# Reshaping a nanobody against a DUF7007 protein

Our target was a DUF7007 domain-containing protein from Deinococcus.

Target sequence: MGPDREELAPLPPQEVSPWGVVTFQEEVMPGVIFVETGSHGGYHLSPAVNERIPAPVRRANGYYEQDIEAALCAYFVPFPGANPTDVQVVLETQFPEIYAGIMRGDFKN

Starting nanobody, numbered sequentially along the chain: EVQLVESGGGVVQPGGSLRLSCAASGFYISGANMYWYRQAAGIERELIASISSDDEIKYADSVKGRFTISRDNSENTMYLQMNSLRAEDTGLYYCVKLESLRNRRRRFGFNVHWGQGTLVTVSS

Every structure and binding outcome here was predicted by computer rather than measured.

## 1. Leu101Asn

We began in the binder's CDR3 loop with Leu101Asn, which was computed to be neutral. The leucine had only grazed target Gln66, while asparagine rested against target Asp67, and binder Arg107 picked up a salt bridge to target Glu26. These new contacts brought no net gain, so the starting design remained the template, our running best.

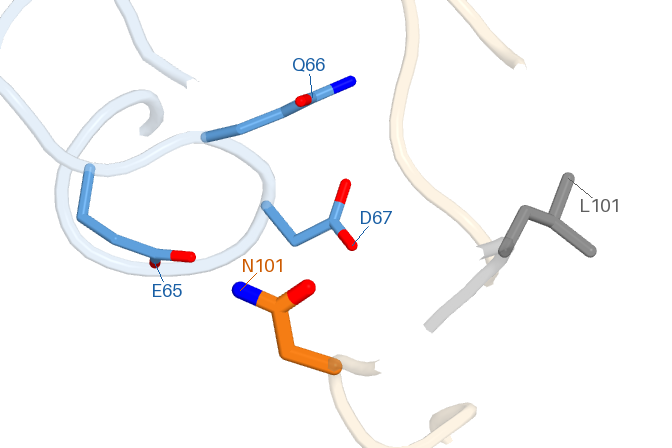
Leu101Asn beside target Glu65, Gln66 and Asp67, with the old side chain gray, the new one orange and target residues blue. These views use one predicted model apiece and draw its polar contacts as dashes; a bond that most other predictions lack is treated as absent in the text.

## 2. Val96Thr

Val96Thr, at the base of CDR3, was computed to be unfavorable. Valine had made only glancing contact with target Val89, yet the variant could not be placed reliably on the target. So faint a contact hardly explained the result; perhaps a polar hydroxyl disturbed the loop's footing. We kept valine.

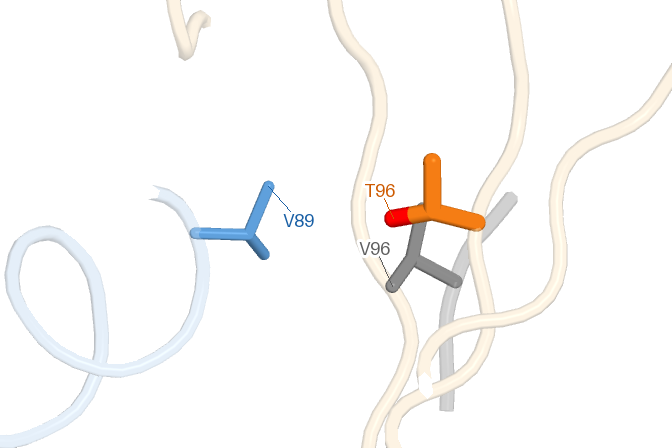
Val96Thr near target Val89.

## 3. Phe110Trp

Further along CDR3, Phe110Trp was computed to be favorable. Phenylalanine had lain against target Ala70, Ala71, Val87 and Val90. Tryptophan exchanged Val87 for Asp67 and kept the rest, its broader ring plausibly covering this mostly hydrophobic patch better. Binder Arg107 also gained a salt bridge to target Glu26 and a backbone hydrogen bond to target Tyr43. This variant became the template.

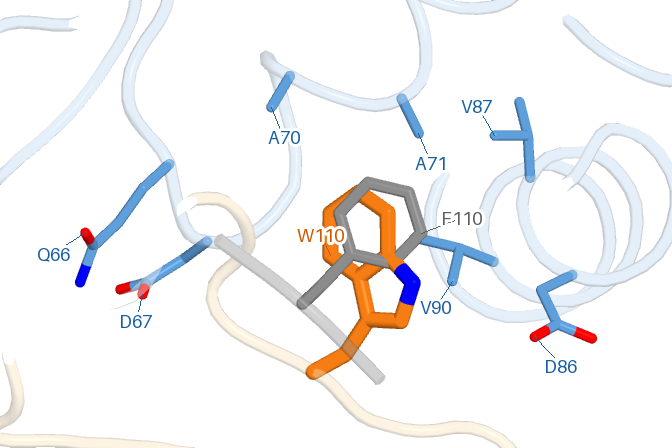
Phe110Trp among target Asp67, Ala70, Ala71, Val87 and Val90.

## 4. Gly31Glu/Ala32Val/Arg107Gly

The computed effect of Gly31Glu/Ala32Val/Arg107Gly was neutral. Positions 31 and 32, in CDR1, had no lasting contact with the target before or after. In CDR3, Gly107 gave up the salt bridge to target Glu26, but its backbone still bonded to Tyr43 and now reached Gln66 too. The bridge seemed dispensable, at least in this combination. The template stayed as it was.

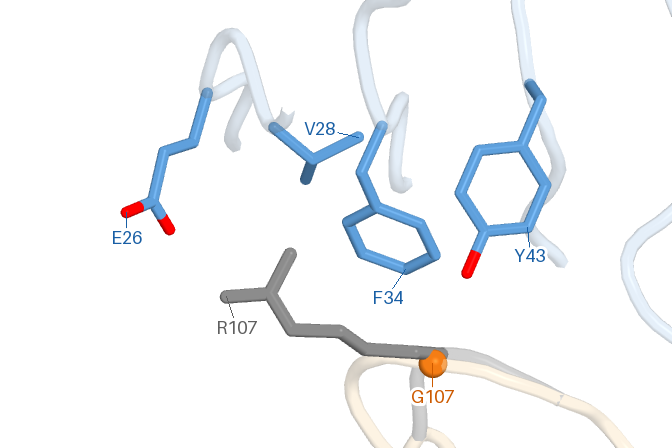
Arg107Gly with target Glu26, Val28, Phe34 and Tyr43.

## 5. Tyr35Glu

In CDR1, Tyr35Glu was computed to be strongly unfavorable. The tyrosine had leaned on target Thr93, and with glutamate no convincing complex emerged. Losing the ring probably removed useful packing, and a negative charge may have been unwelcome near target Glu92. Tyrosine stayed.

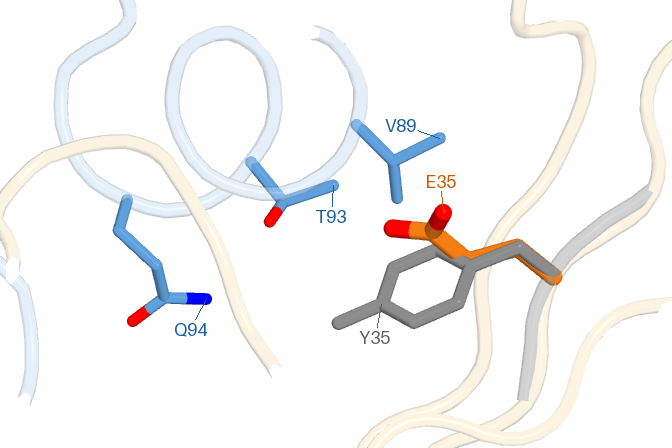
Tyr35Glu laid onto the template's pose, beside target Val89, Thr93 and Gln94.

## 6. Phe108Ile

Back in CDR3, Phe108Ile was computed to make no real difference. Phenylalanine had touched target Ala70, Phe79 and Ala82, whereas the smaller isoleucine reached only Ala82. That suggested an aromatic ring was not essential here, but with nothing gained, we left the template alone.

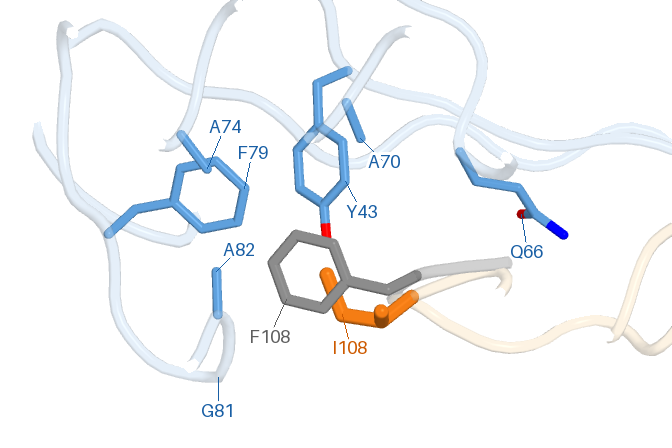
Phe108Ile amid target residues including Ala70, Phe79 and Ala82.

## 7. Arg105Pro

Arg105Pro, in the middle of CDR3, was computed to be strongly favorable. Arginine had merely brushed target Glu36; proline nestled against Glu36, Gly38, Ser39 and His40. On either side of it, binder Arg104 and Arg106 gained backbone hydrogen bonds to target Gln66. Because proline restricts the backbone, it may have held a bend that matched this surface. We carried Pro105 forward alongside Trp110.

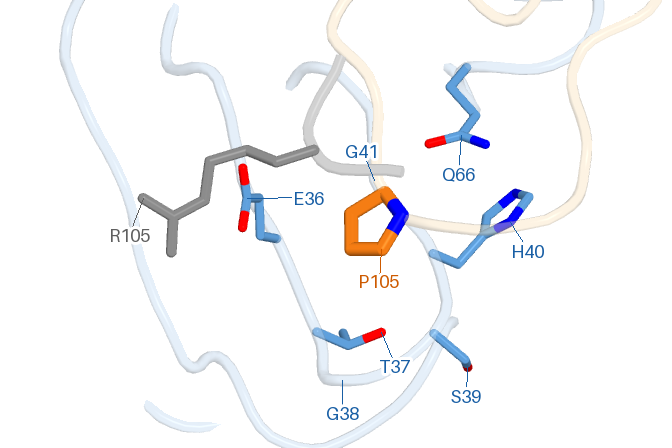
Arg105Pro beside the target stretch from Glu36 to Gly41, and Gln66.

## 8. Asn103Glu

For Asn103Glu, also in CDR3, the computed outcome was strongly unfavorable. Neither residue made steady contact with the target, so we had to look at the neighbors. Binder Arg102 lost its packing and salt bridge with target Asp67, and Pro105 slipped off target Gly38. An extra negative charge near an acidic surface may have unsettled the loop. The template kept asparagine.

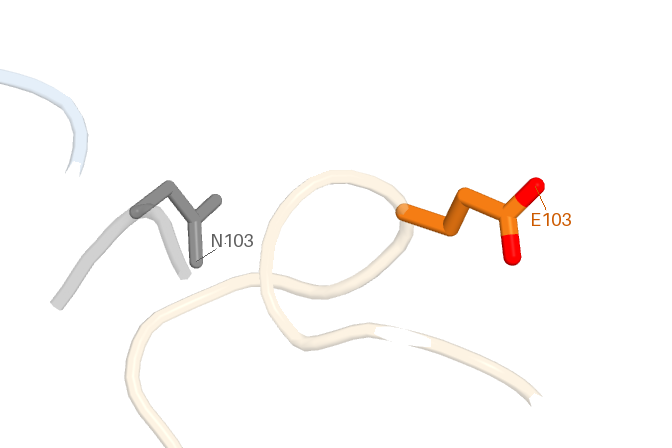
Asn103Glu, with no target residue close enough to be drawn.

## 9. Arg104Thr

One residue along, Arg104Thr was computed to be unfavorable. Threonine preserved the backbone hydrogen bond to target Gln66 and even added a main-chain bond with target Ser39, although binder Arg102 stopped packing against target Asp67. The contacts gave no clear explanation; removing a positive charge near an acidic target might have contributed. Arg104 remained.

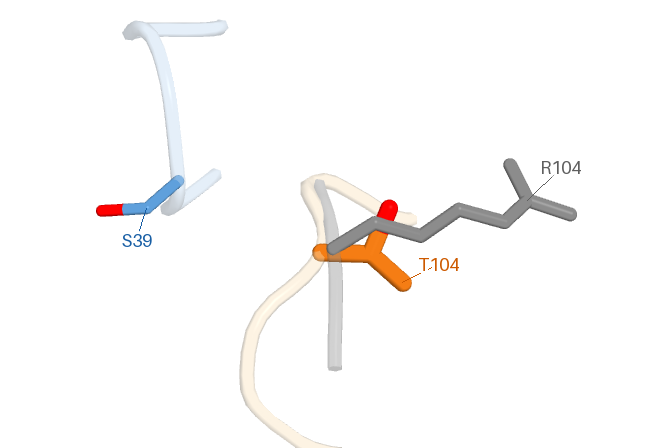
Arg104Thr next to target Ser39.

## 10. Tyr35Asn

We returned to CDR1 with Tyr35Asn, which was computed to be highly unfavorable. Where tyrosine had sat against target Thr93, the shorter asparagine scarcely reached it. An uncharged replacement had now fared badly, just as glutamate had, pointing to the missing ring as the likely common cause. The template was unchanged.

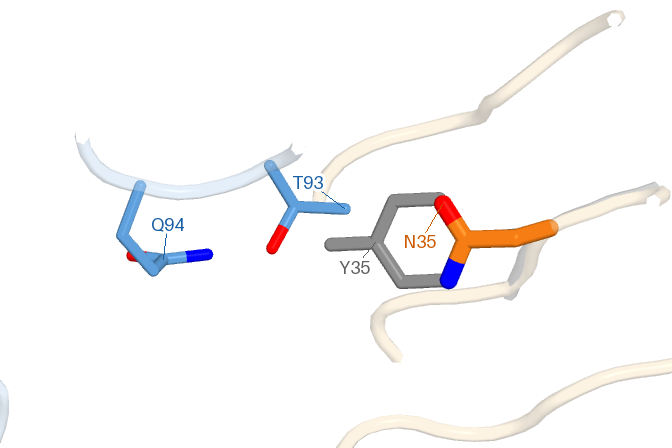
Tyr35Asn beside target Thr93 and Gln94.

## 11. Arg107Asn

The CDR3 change Arg107Asn was computed to be strongly unfavorable. Arginine had paired with target Glu26, lain against Phe34 and bonded through its backbone to Tyr43. Asparagine managed only a faint touch on target Gly81. The binder also shifted its position, and its Arg104 and Pro105 lost contacts with target Gln66 and Glu36, respectively. Since glycine had been tolerated earlier, this wider disturbance seemed a better explanation than lost charge alone. We kept arginine.

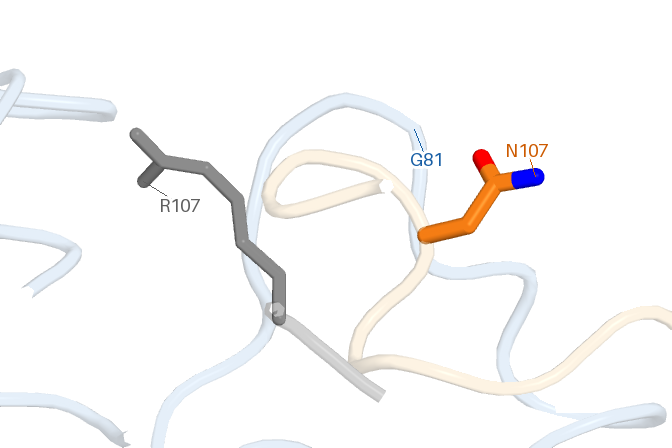
Arg107Asn near target Gly81, with the old binder laid onto the new pose.

## 12. Arg102Tyr

With Arg102Tyr, the computed effect was unfavorable. This CDR3 arginine had rested against target Asp67 and formed a salt bridge with it, while tyrosine found no steady partner. Binder Phe108 also left target Tyr43, and Trp110 left target Ile68. The charge pair probably helped to seat the loop in this template, which we retained.

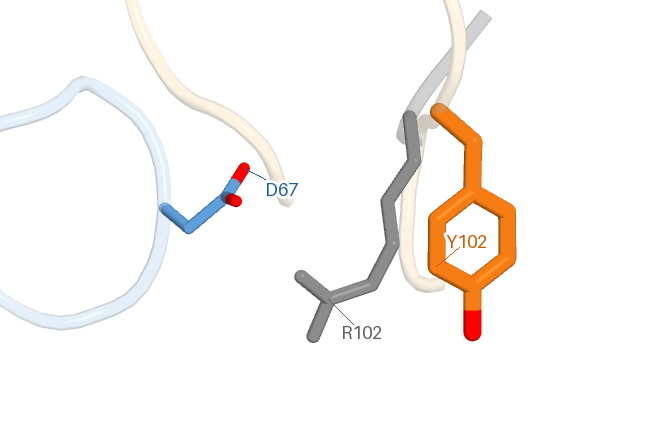
Arg102Tyr with target Asp67.

## 13. Gly109Asn

Gly109Asn, again in CDR3, was computed to be very unfavorable. Glycine had made a backbone-to-backbone hydrogen bond with target Gln66. Asparagine instead pressed against Gln66 and Asp67 and hydrogen-bonded to Asp67. Meanwhile, binder Phe108 moved from target Tyr43, Phe79 and Gly81 toward Ala71 and Val87. The close backbone approach apparently left little room for a side chain, and glycine stayed.

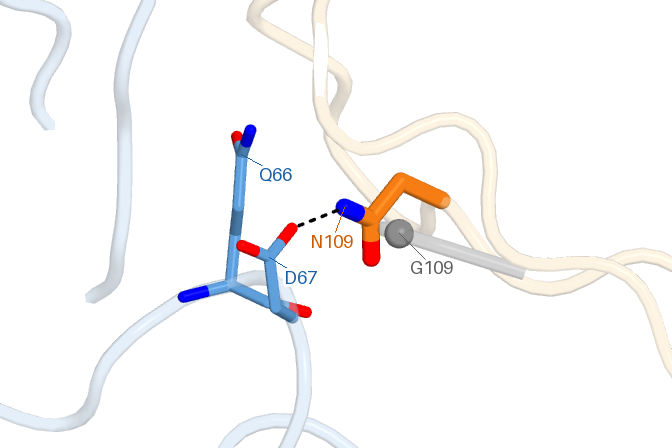
Gly109Asn against target Gln66 and Asp67.

## 14. Arg107Leu

Arg107Leu was computed to be unfavorable by a wide margin. Leucine kept the backbone bond to target Tyr43 but lost the contacts with Glu26 and Phe34. Nearby in CDR3, Arg104 lost its bond to target Gln66, and Pro105 came away from target Gly38 and Ser39. Like asparagine, leucine may have offered neither arginine's interactions nor glycine's freedom to adjust. The template stood.

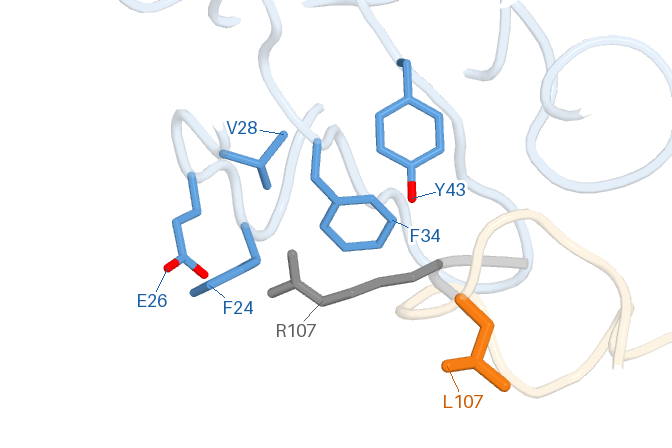
Arg107Leu among target Phe24, Glu26, Val28, Phe34 and Tyr43.

## 15. Leu98Ser/Phe108Met/Gly109Tyr

Together, the CDR3 changes Leu98Ser/Phe108Met/Gly109Tyr were computed to be strongly unfavorable. In the template, Leu98 had touched target Gln94, Phe108 had covered target Tyr43, Phe79, Gly81 and Ala82, and Gly109 had bonded to target Gln66. The variant had no dependable binding geometry to compare. A bulky residue at 109 was a reasonable suspect, given Gly109Asn, but we could not separate the changes. None was kept.

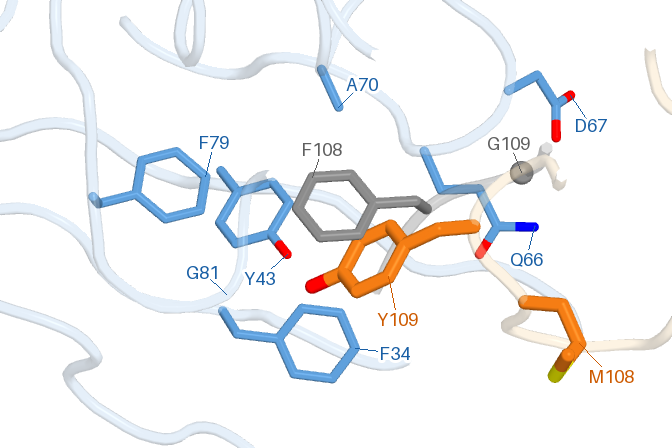
Phe108Met/Gly109Tyr laid onto the template's pose, near target Tyr43, Gln66, Asp67, Phe79 and Gly81.

## 16. Ser100Ile/Arg107Gly/Phe108Pro

Another set of CDR3 changes, Ser100Ile/Arg107Gly/Phe108Pro, was computed to be favorable. Ile100 lightly touched target Asp67 and Ile68, where serine had made no steady contact. Gly107 traded arginine's contacts with target Glu26, Phe34 and Tyr43 for a backbone bond to Gln66. Pro108 stayed against target Gly81 and Ala82 but gave up Tyr43 and Phe79.

The effects spread along the loop. Binder Arg102 let go of target Asp67, while Arg104 left target Gln66 to lie against Ser39 and His40, hydrogen-bonding to the Ser39 backbone. Adjacent glycine and proline may have allowed a better-fitting turn, though no single change could claim the credit. The whole set entered the template.

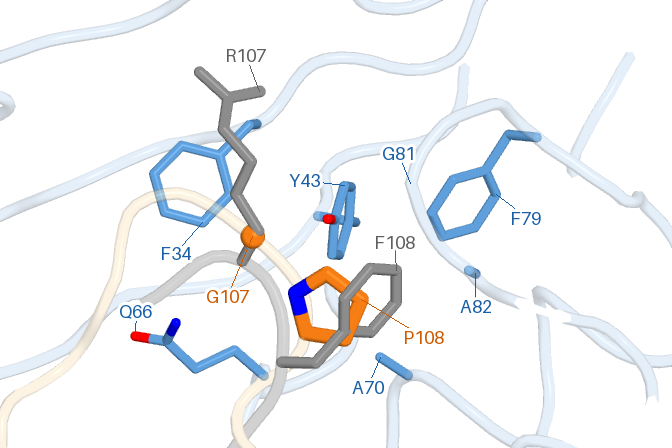
Arg107Gly/Phe108Pro with target Phe34, Tyr43, Gln66, Phe79, Gly81 and Ala82.

## 17. Asn103Glu

On this template, Asn103Glu was computed to be neutral. Again, neither residue engaged the target steadily, although binder Arg104 lost its hydrogen bond to target Ser39. Why had the same change cost so much before? Possibly because it had then broken the bridge from binder Arg102 to target Asp67, which this template already did without. We kept asparagine.

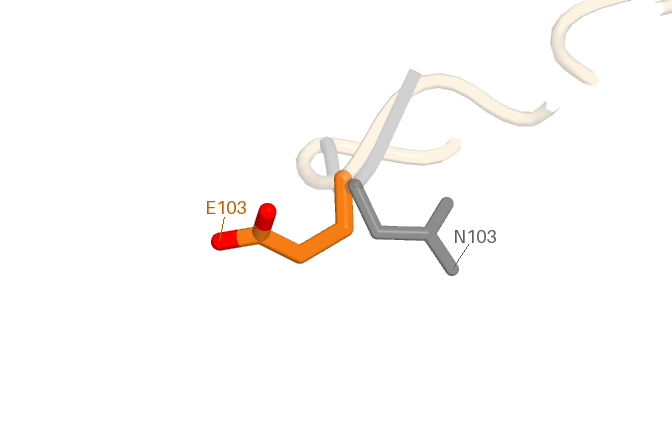
Asn103Glu in the updated template, with no target residue near enough to show.

## What the predictions favored

The best design carried Ser100Ile/Arg105Pro/Arg107Gly/Phe108Pro/Phe110Trp, all in CDR3. Its binding was computed to be far more favorable than that of the starting nanobody, and its interface was predicted with confidence.

Final sequence: EVQLVESGGGVVQPGGSLRLSCAASGFYISGANMYWYRQAAGIERELIASISSDDEIKYADSVKGRFTISRDNSENTMYLQMNSLRAEDTGLYYCVKLEILRNRPRGPGWNVHWGQGTLVTVSS

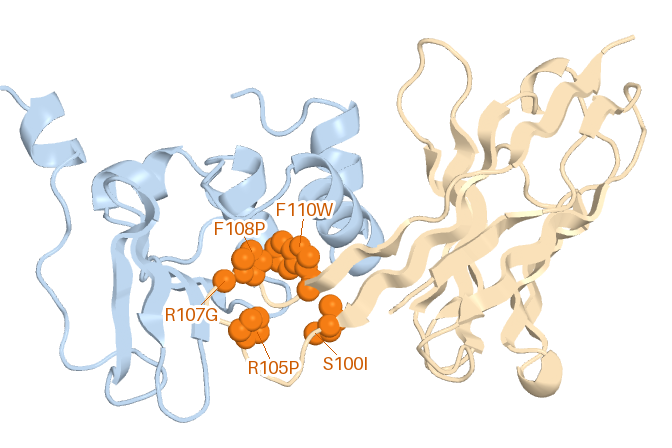
The final complex, with the target pale blue, the binder pale orange and side chains that differ from the start as orange spheres.

So what did this target want? First, the predictions favored aromatic and hydrophobic side chains against its helices. Binder Trp110, preferred over phenylalanine, ended up covering target Ile68, Ala70, Ala71, Val87 and Val90, while Tyr35 rested on target Thr93. Around them, binder Tyr37 and Leu47 met target Glu92, Leu98 met target Gln94, and Val112 and Trp114 met target Val89, although these supporting positions were never tested individually.

Second, they favored a CDR3 shaped to bring its backbone close to the target. Pro105 gave the largest gain of any single change, and in the final design it joined Gly107 and Gly109 in backbone bonds to target Gln66. Compact Pro108 sufficed against target Gly81 and Ala82. Long arginine side chains completed the fit, with Arg104 on target Ser39 and His40, and Arg106 lying on target Phe24 and Phe34 while pairing with Glu36.

Finally, the predictions argued against smaller polar residues at binder position 35, threonine at 96 or 104, asparagine or leucine at 107, and adding a side chain at 109. Replacing Arg102 with tyrosine or putting glutamate at 103 was costly while the salt bridge to target Asp67 was present. That same glutamate was tolerated once the loop's contacts had changed, so the preferred charge appeared to depend on the loop around it.